Binder design against a tellurite resistance methyltransferase TehB-like protein

The target is a tellurite resistance methyltransferase TehB-like domain-containing protein from Bacillota.

Target sequence: MGICPANSVQTYLPLFDKQKKRVVLDYGSGNLRNSLYLHTRGFEVIAVDLPGKTQCSSVPGITLVSPDELKTTNLYIDVTLCTFVLNLIDVTKRVSVFETIAKNTMQGGYLLIETKDVTLRELDSLALLQGFARIHNDTGRFTQIVLYQLIFKKQKISRG

Starting minibinder, 63 residues: QITLKDLGAKEWEKIIERYLRNVKENGFKVYSDGVEAFLDVYKGEISEETLKAIRKKIKEYAQ

This is the structural model for those sequences.
């Protein structure tokens, strides 16, 4: 294998398997390193990145979507991966990212973040606003690895 | 839309219990900074009765 998945993804894969998680959203998928890793291990993967950065090729078992498309969907995601995305986008856009992820995540689903230049307190504020609670974290010298679980999925008021 | 800010004390207790149980059942520790993150997000926006219930439940599970 010429492409290595993120360390965080490898660390938490046993948890995802144990909890029988199947559907993964690879937010900011880049060169598809995490998507391909999980796909070969039997996960169904939806990869998200800007149209010009994600190959639109027919990679069997990996569905490609844009961030804008994701804003209008209601997927049933078990695990979202968000590796080295938040440090690359405008701070003002971070809330929208978490909102979009939460909207597409099953209650009890995971959000795994690996990032730099973003504090744990800032991540917690963004996550908790959407109903994600921190399950575990590993703070290195230069990076944050944080696992969240959606314990409260926001609901729209039904008309009846 | 219904958010965490809209919930009463009993619903908050259920959510906190689920969180704490998930942390412990997966072999993770309940860290004080995780507890503070919960309180900081909603401090001043939910009732004191609800905050007391949350703090009591967290204290029961904290390390």
């Amino acid at each position: 294998m010429g492409i290595c998945p993120a360390n965080s993804v490898q660390t938490y894969l046993p948890l995802f398997d144990k909890q029988k998680k199947r559907v993964v959203l690879d937010y900011g998928s880049g060169n598809l390193r995490n998507s391909l890793y999980l796909h070969t291990r039997g996960f169904e993967v939806i990869a998200v990145d800007l149209p010009g950065k994600t190959q639109c090729s027919s990679v069997p078992g990996i569905t490609l979507v844009s961030p804008d498309e994701l804003k209008t969907t209601n997927l049933y995601i078990d695990v979202t991966l968000c590796t080295f995305v938040l440090n690359l986008i405008d701070v003002t856009k971070r809330v929208s990212v978490f909102e979009t992820i939460a909207k597409n995540t099953m209650q009890g689903g995971y959000l795994l973040i690996e990032t730099k230049d973003v504090t744990l307190r800032e991540l917690d504020s963004l996550a908790l606003l959407q109903g994600f609670a921190r399950i575990h974290n590993d703070t290195g010298r230069f990076t944050q690895i944080v696992l969240y679980q959606l314990i409260f999925k926001k609901q729209k008021i039904s008309r009846g | 839309q219904i958010t965490l800010k809209d919930l009463g004390a009993k619903e908050w207790e259920k959510i906190i219990e689920r969180y704490l149980r998930n942390v412990k059942e997966n072999g993770f520790k309940v860290y004080s900074d995780g507890v503070e993150a919960f309180l900081d997000v909603y401090k001043g926006e939910i009732s004191e009765e609800t905050l007391k219930a949350i703090r009591k439940k967290i204290k029961e599970y904290a390390q």

All structures and effects on binding described here are computed predictions, not measurements.

The first mutant, F28R, brings a large predicted loss against the starting design. Phe28 sits in a binder loop and rests against the target's Ile135 and His136. With arginine there, the binder cannot be placed reliably on the target. A flexible, charged side chain is probably a poor substitute for a flat, nonpolar ring at this spot.

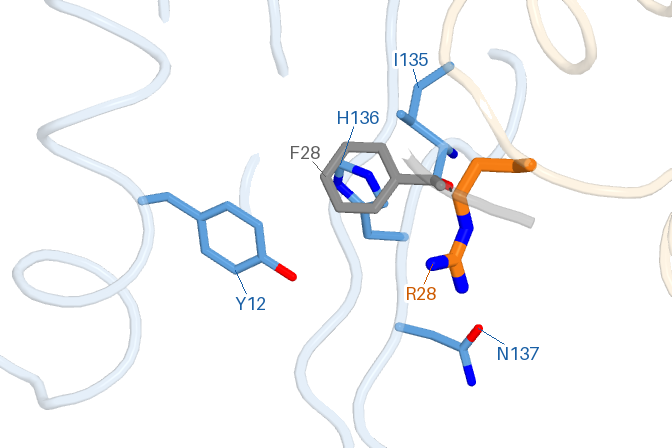
F28R beside target Tyr12, Ile135, His136 and Asn137, with the old side chain in gray, the new one in orange and target residues in blue. These views use one predicted model apiece and draw its polar contacts as dashes; a bond that most other predictions lack is treated as absent in the text.

The D33E mutant is a poorer predicted binder. Asp33, in the binder's second helix, forms a salt bridge with target Arg134. Glutamate keeps the charge and adds one carbon of reach, yet the binding mode becomes uncertain, which suggests that charge alone is not enough.

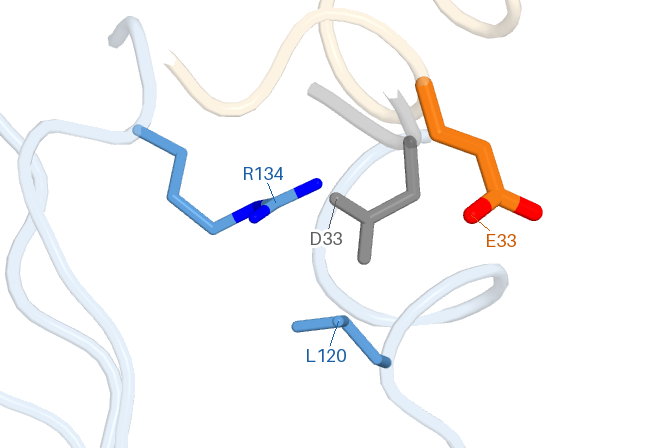
D33E, overlaid on the earlier pose, with target Leu120 and Arg134.

D40T gives a large predicted loss. Asp40, also in the second helix, has no consistent contact with the target, and the threonine mutant has no dependable pose. The contacts do not explain this result, although a side chain branched at the beta carbon may sit poorly in the helix.

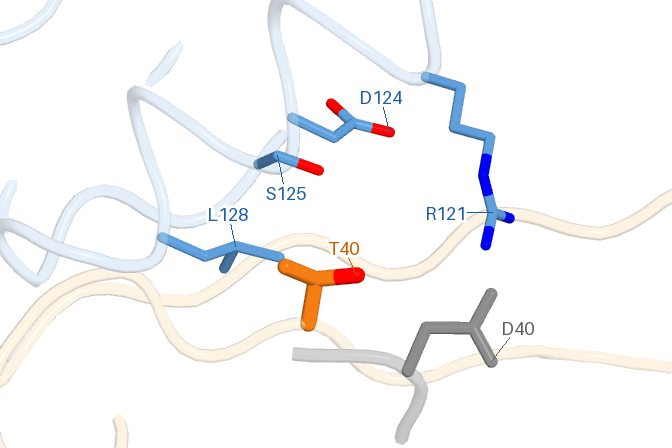
D40T, overlaid on the earlier pose, with target Arg121, Asp124, Ser125 and Leu128.

With F28Q, predicted binding falls sharply. The ring that lay against target Ile135 and His136 gives way to a neutral amide, and the complex is no longer well defined. Arginine's charge is therefore unlikely to be the whole explanation at this position, since both replacements remove the ring.

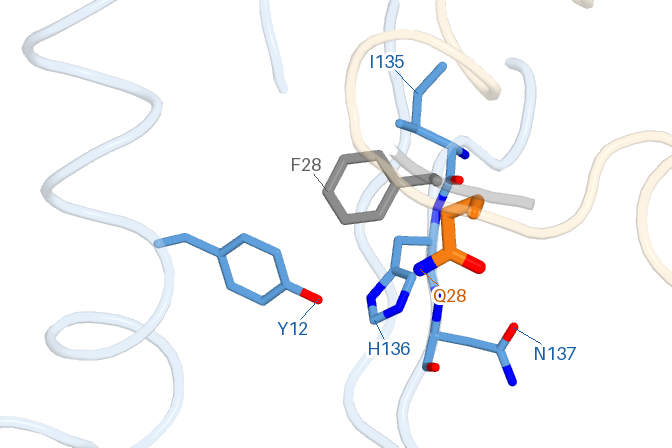
F28Q, overlaid on the earlier pose, with target Tyr12, Ile135, His136 and Asn137.

D33Q also comes out as a predicted loss. Glutamine cannot form the salt bridge to target Arg134, and no trustworthy pose emerges. Glutamate and glutamine are both longer than aspartate, so the short side chain may matter here whatever the charge.

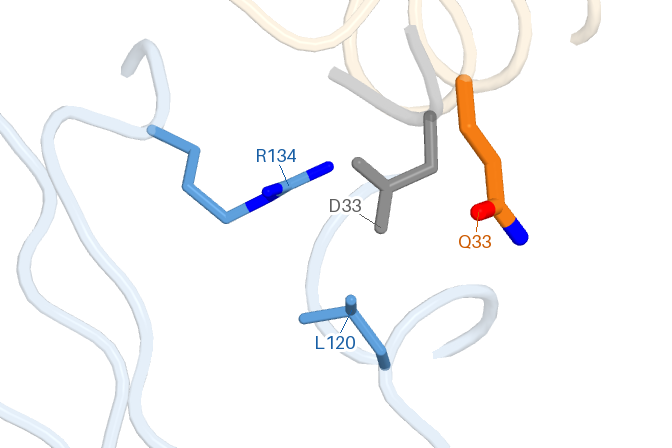
D33Q with target Leu120 and Arg134.

L4I makes a poorer predicted binder. Leu4, in the binder's N-terminal loop, leans on target Phe152, whereas the isoleucine mutant has no settled position on the target. The two side chains are equally large and both nonpolar, so the likely difference is shape, with isoleucine branching closer to the backbone.

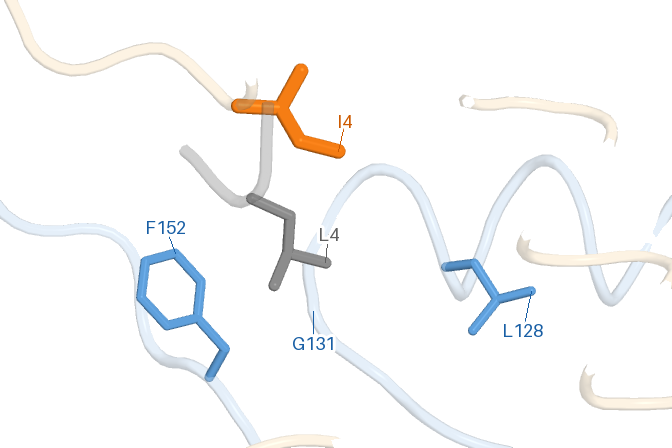
L4I, overlaid on the earlier pose, with target Leu128, Gly131 and Phe152.

N26L produces a large predicted gain. Asn26, in the binder's first helix, only grazes the target's Leu15, Gln19 and Tyr110, while leucine settles against Leu15 and Gln19. A nonpolar side chain plausibly suits the neighboring target leucine better than an amide, which is costly to strip of water.

The rest of the interface adjusts too. Binder Asn22 gains hydrogen bonds to target Gln19 and Tyr110, and binder Phe38 reaches target Gly131. In exchange, binder Ile15 leaves target Phe152, and binder Arg18 loses its hydrogen bond to the backbone of target Ile151. This mutant becomes the best design so far, and N26L is carried forward.

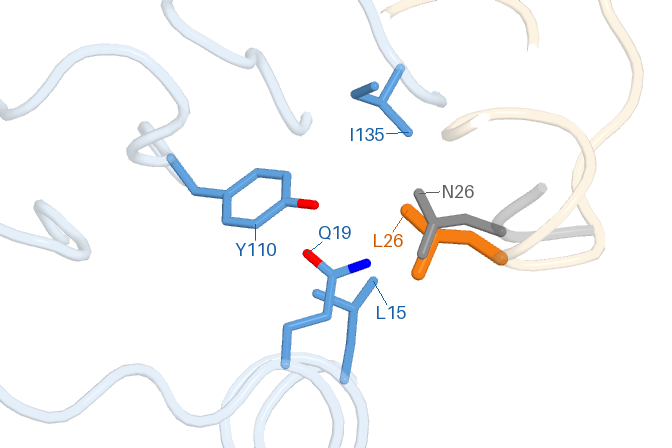
N26L with target Leu15, Gln19, Tyr110 and Ile135.

On this background, F28M is a much poorer predicted binder. Methionine takes the place of the ring lying on target Ile135 and His136, and the pose becomes unreliable. Because methionine is itself nonpolar, hydrophobicity alone seems insufficient at this position.

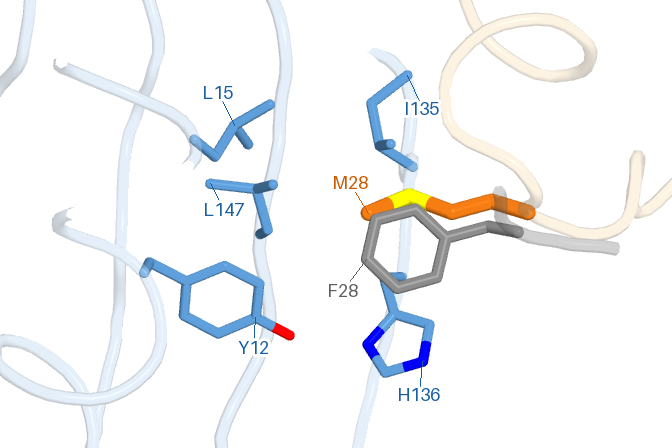
F28M with target Tyr12, Leu15, Ile135, His136 and Leu147.

G34A leaves predicted binding essentially unchanged. Gly34, in the binder's second helix, lies just within reach of target Arg134, and alanine's methyl group makes fuller contact with it. The methyl fits but offers no clear advantage, so glycine stays.

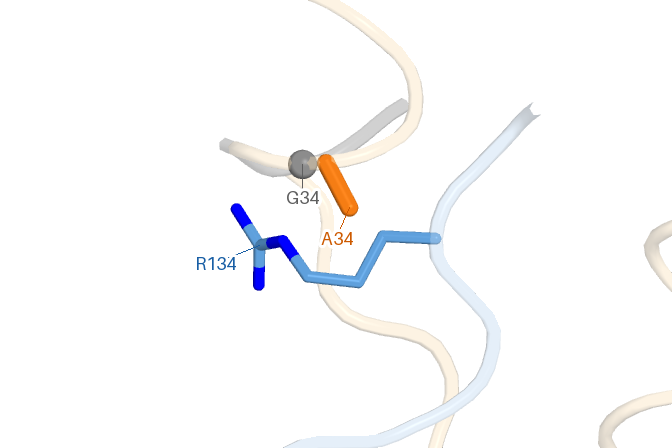
G34A with target Arg134.

A large predicted loss follows from F38T. Phe38, in the binder's second helix, covers a mostly nonpolar target patch formed by Leu128, Gly131, Phe132, Ala133 and Ile151. The threonine mutant cannot be positioned with confidence, presumably because so small and polar a side chain leaves that patch unfilled.

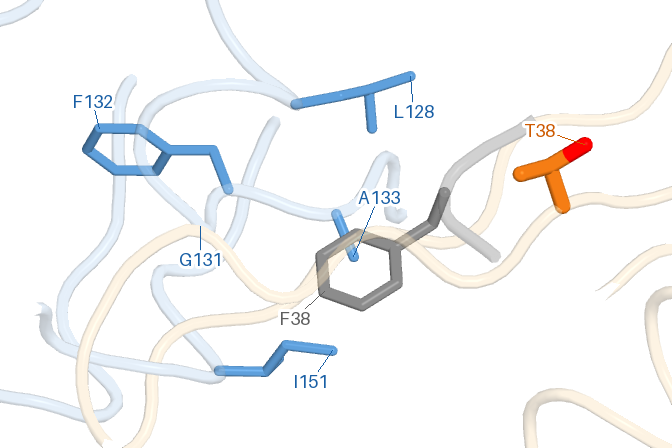
F38T, overlaid on the earlier pose, with target Leu128, Gly131, Phe132, Ala133 and Ile151.

The V23I mutant is a better predicted binder. Valine and isoleucine at this position in the first helix both touch target Ile135, so no new partner accounts for the gain. The extra carbon probably makes an existing hydrophobic contact snugger. The best design so far now carries both V23I and N26L.

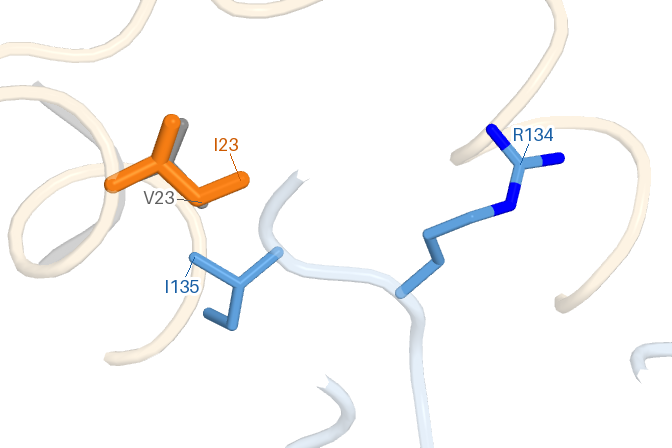
V23I with target Arg134 and Ile135.

Against that design, F28L registers a large predicted loss. Phe28 now spans the target's Leu15, Ile135 and His136, but leucine keeps only His136. Binder Leu4 also loses touch with target Lys154. The lost contacts at position 28 suggest that it takes a broad ring to bridge target Leu15 and the strand carrying Ile135.

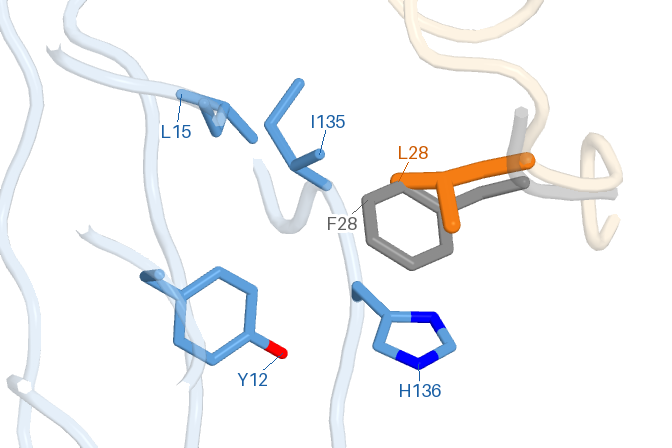
F28L with target Tyr12, Leu15, Ile135 and His136.

A37R makes no appreciable difference to predicted binding. Ala37, in the second helix, only brushes target Leu128. Arginine lies against Leu128 and target Asp124 and forms a salt bridge with the latter, but it also comes near the target's positively charged Arg121 and Arg134. Attraction and repulsion may roughly cancel. Elsewhere, binder Phe28 picks up target Tyr12, and the contact between binder Leu4 and target Lys154 drops out. The replacement is not kept.

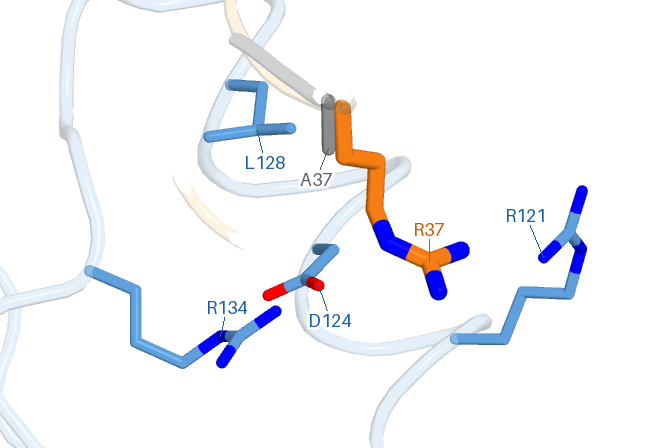
A37R with target Arg121, Asp124, Leu128 and Arg134.

G34A, this time alongside V23I, is again neutral for predicted binding. Alanine once more meets target Arg134, which glycine scarcely reaches. Binder Asp33 regains its salt bridge to that arginine, while binder Leu4 parts from target Lys154. These shifts bring no net benefit, and glycine is retained.

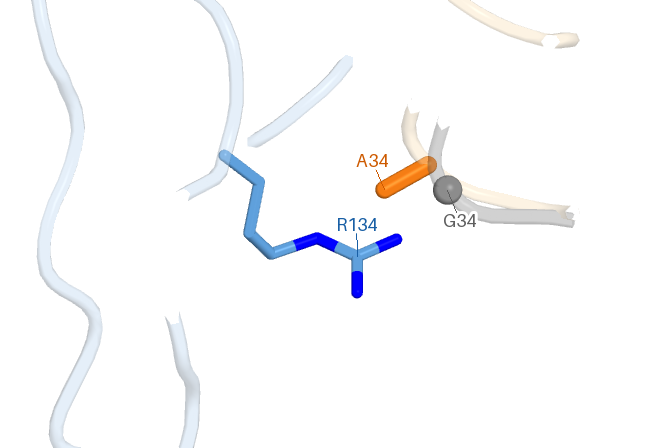
G34A with target Arg134.

Repeating F28M on the best design so far gives a large predicted loss. Without the ring across target Leu15, Ile135 and His136, the binder has no well-defined placement. Isoleucine at binder position 23, which also touches Ile135, does not appear to compensate.

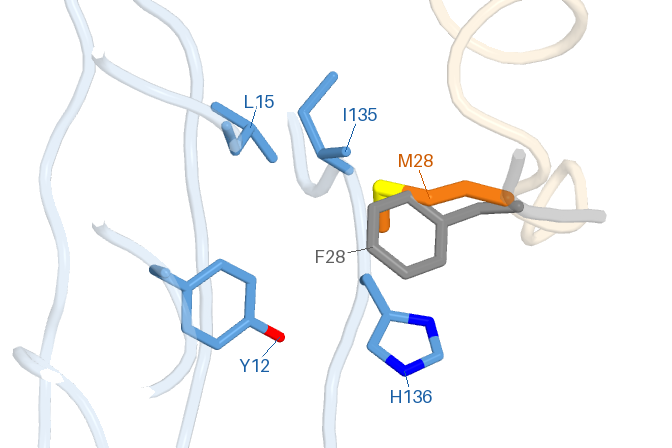
F28M, overlaid on the earlier pose, with target Tyr12, Leu15, Ile135 and His136.

F28Q on the same background is a far poorer predicted binder. Phenylalanine's contacts with target Leu15, Ile135 and His136 give way to an uncertain pose. Charged, polar and aliphatic replacements have all fared badly here, which points to the ring's size and flat shape as what matters.

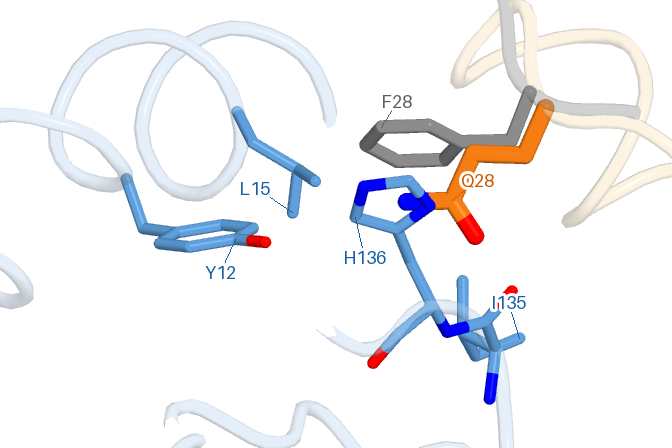
F28Q, overlaid on the earlier pose, with target Tyr12, Leu15, Ile135 and His136.

With L7M, predicted binding stays about level. Leu7, in the N-terminal loop, is by now only in marginal contact with target Phe152, and methionine has no persistent partner on the target. Binder Gln1 picks up target Lys153 as binder Leu4 loses target Lys154. Position 7 seems to contribute little directly, and leucine remains.

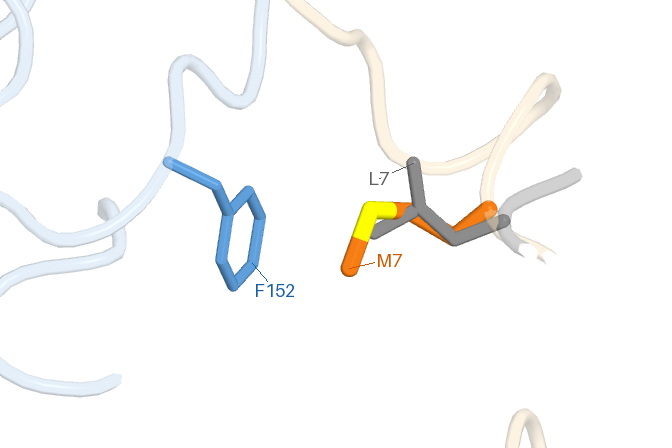
L7M with target Phe152.

I15K results in a large predicted loss. Ile15, in the binder's first helix, sits against target Ile151, whereas lysine contacts target Phe152 instead. Giving up that hydrophobic contact and placing a charge beside nonpolar residues is the likely cost. The contact between binder Leu4 and target Lys154 disappears too, but it also does so in neutral mutants and probably explains little.

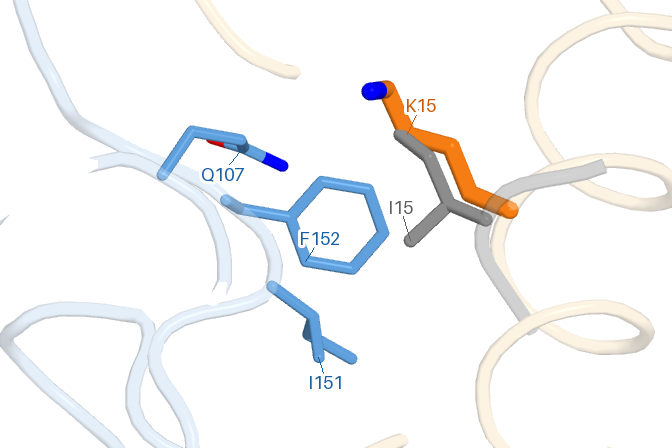
I15K with target Gln107, Ile151 and Phe152.

The best design overall combines V23I and N26L. It is a far better predicted binder than the starting design, and its interface is modelled with confidence.

Final sequence: QITLKDLGAKEWEKIIERYLRNIKELGFKVYSDGVEAFLDVYKGEISEETLKAIRKKIKEYAQ

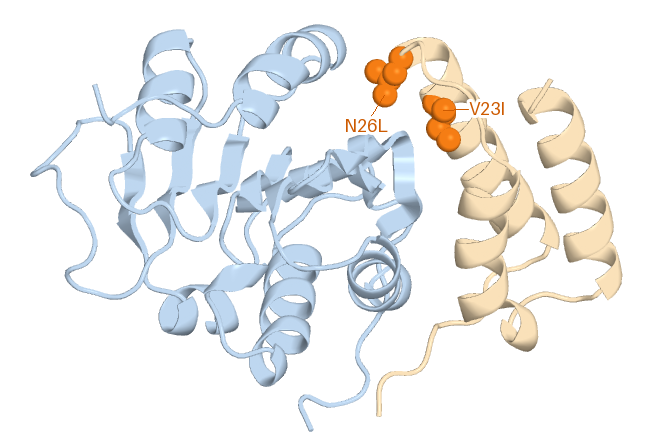
The final complex, with the target in pale blue, the binder in pale orange and the side chains that differ from the start as orange spheres.

For this target, the predictions favor well-fitted nonpolar side chains over two neighboring patches. At the patch around target Leu15 and Ile135, they favor leucine at binder position 26, isoleucine at 23 and phenylalanine at 28. At the patch around target Leu128, Ala133, Ile151 and Phe152, they favor phenylalanine at binder position 38, isoleucine at 15 and leucine at 4. Other aromatic residues at 28 and 38 remain untested.

Hydrogen bonds complete the modelled interface, although no mutant tests these residues directly. Binder Asn22 bonds to target Gln19, Tyr110 and Gln149, binder Tyr19 to the backbone of target Arg134, and binder Tyr42 to the backbone of target Leu128, Leu129 and Gly131.

The predictions also favor keeping the binder's Asp33 and Asp40, even though neither holds a steady contact in the final complex. They argue against removing the ring at 28 or 38, putting lysine at 15 or isoleucine at 4, lengthening the side chain at 33, and placing threonine at 40. Binder positions 7, 34 and 37 tolerate the replacements tried, but the added contacts at 34 and 37, including a salt bridge, bring no predicted gain.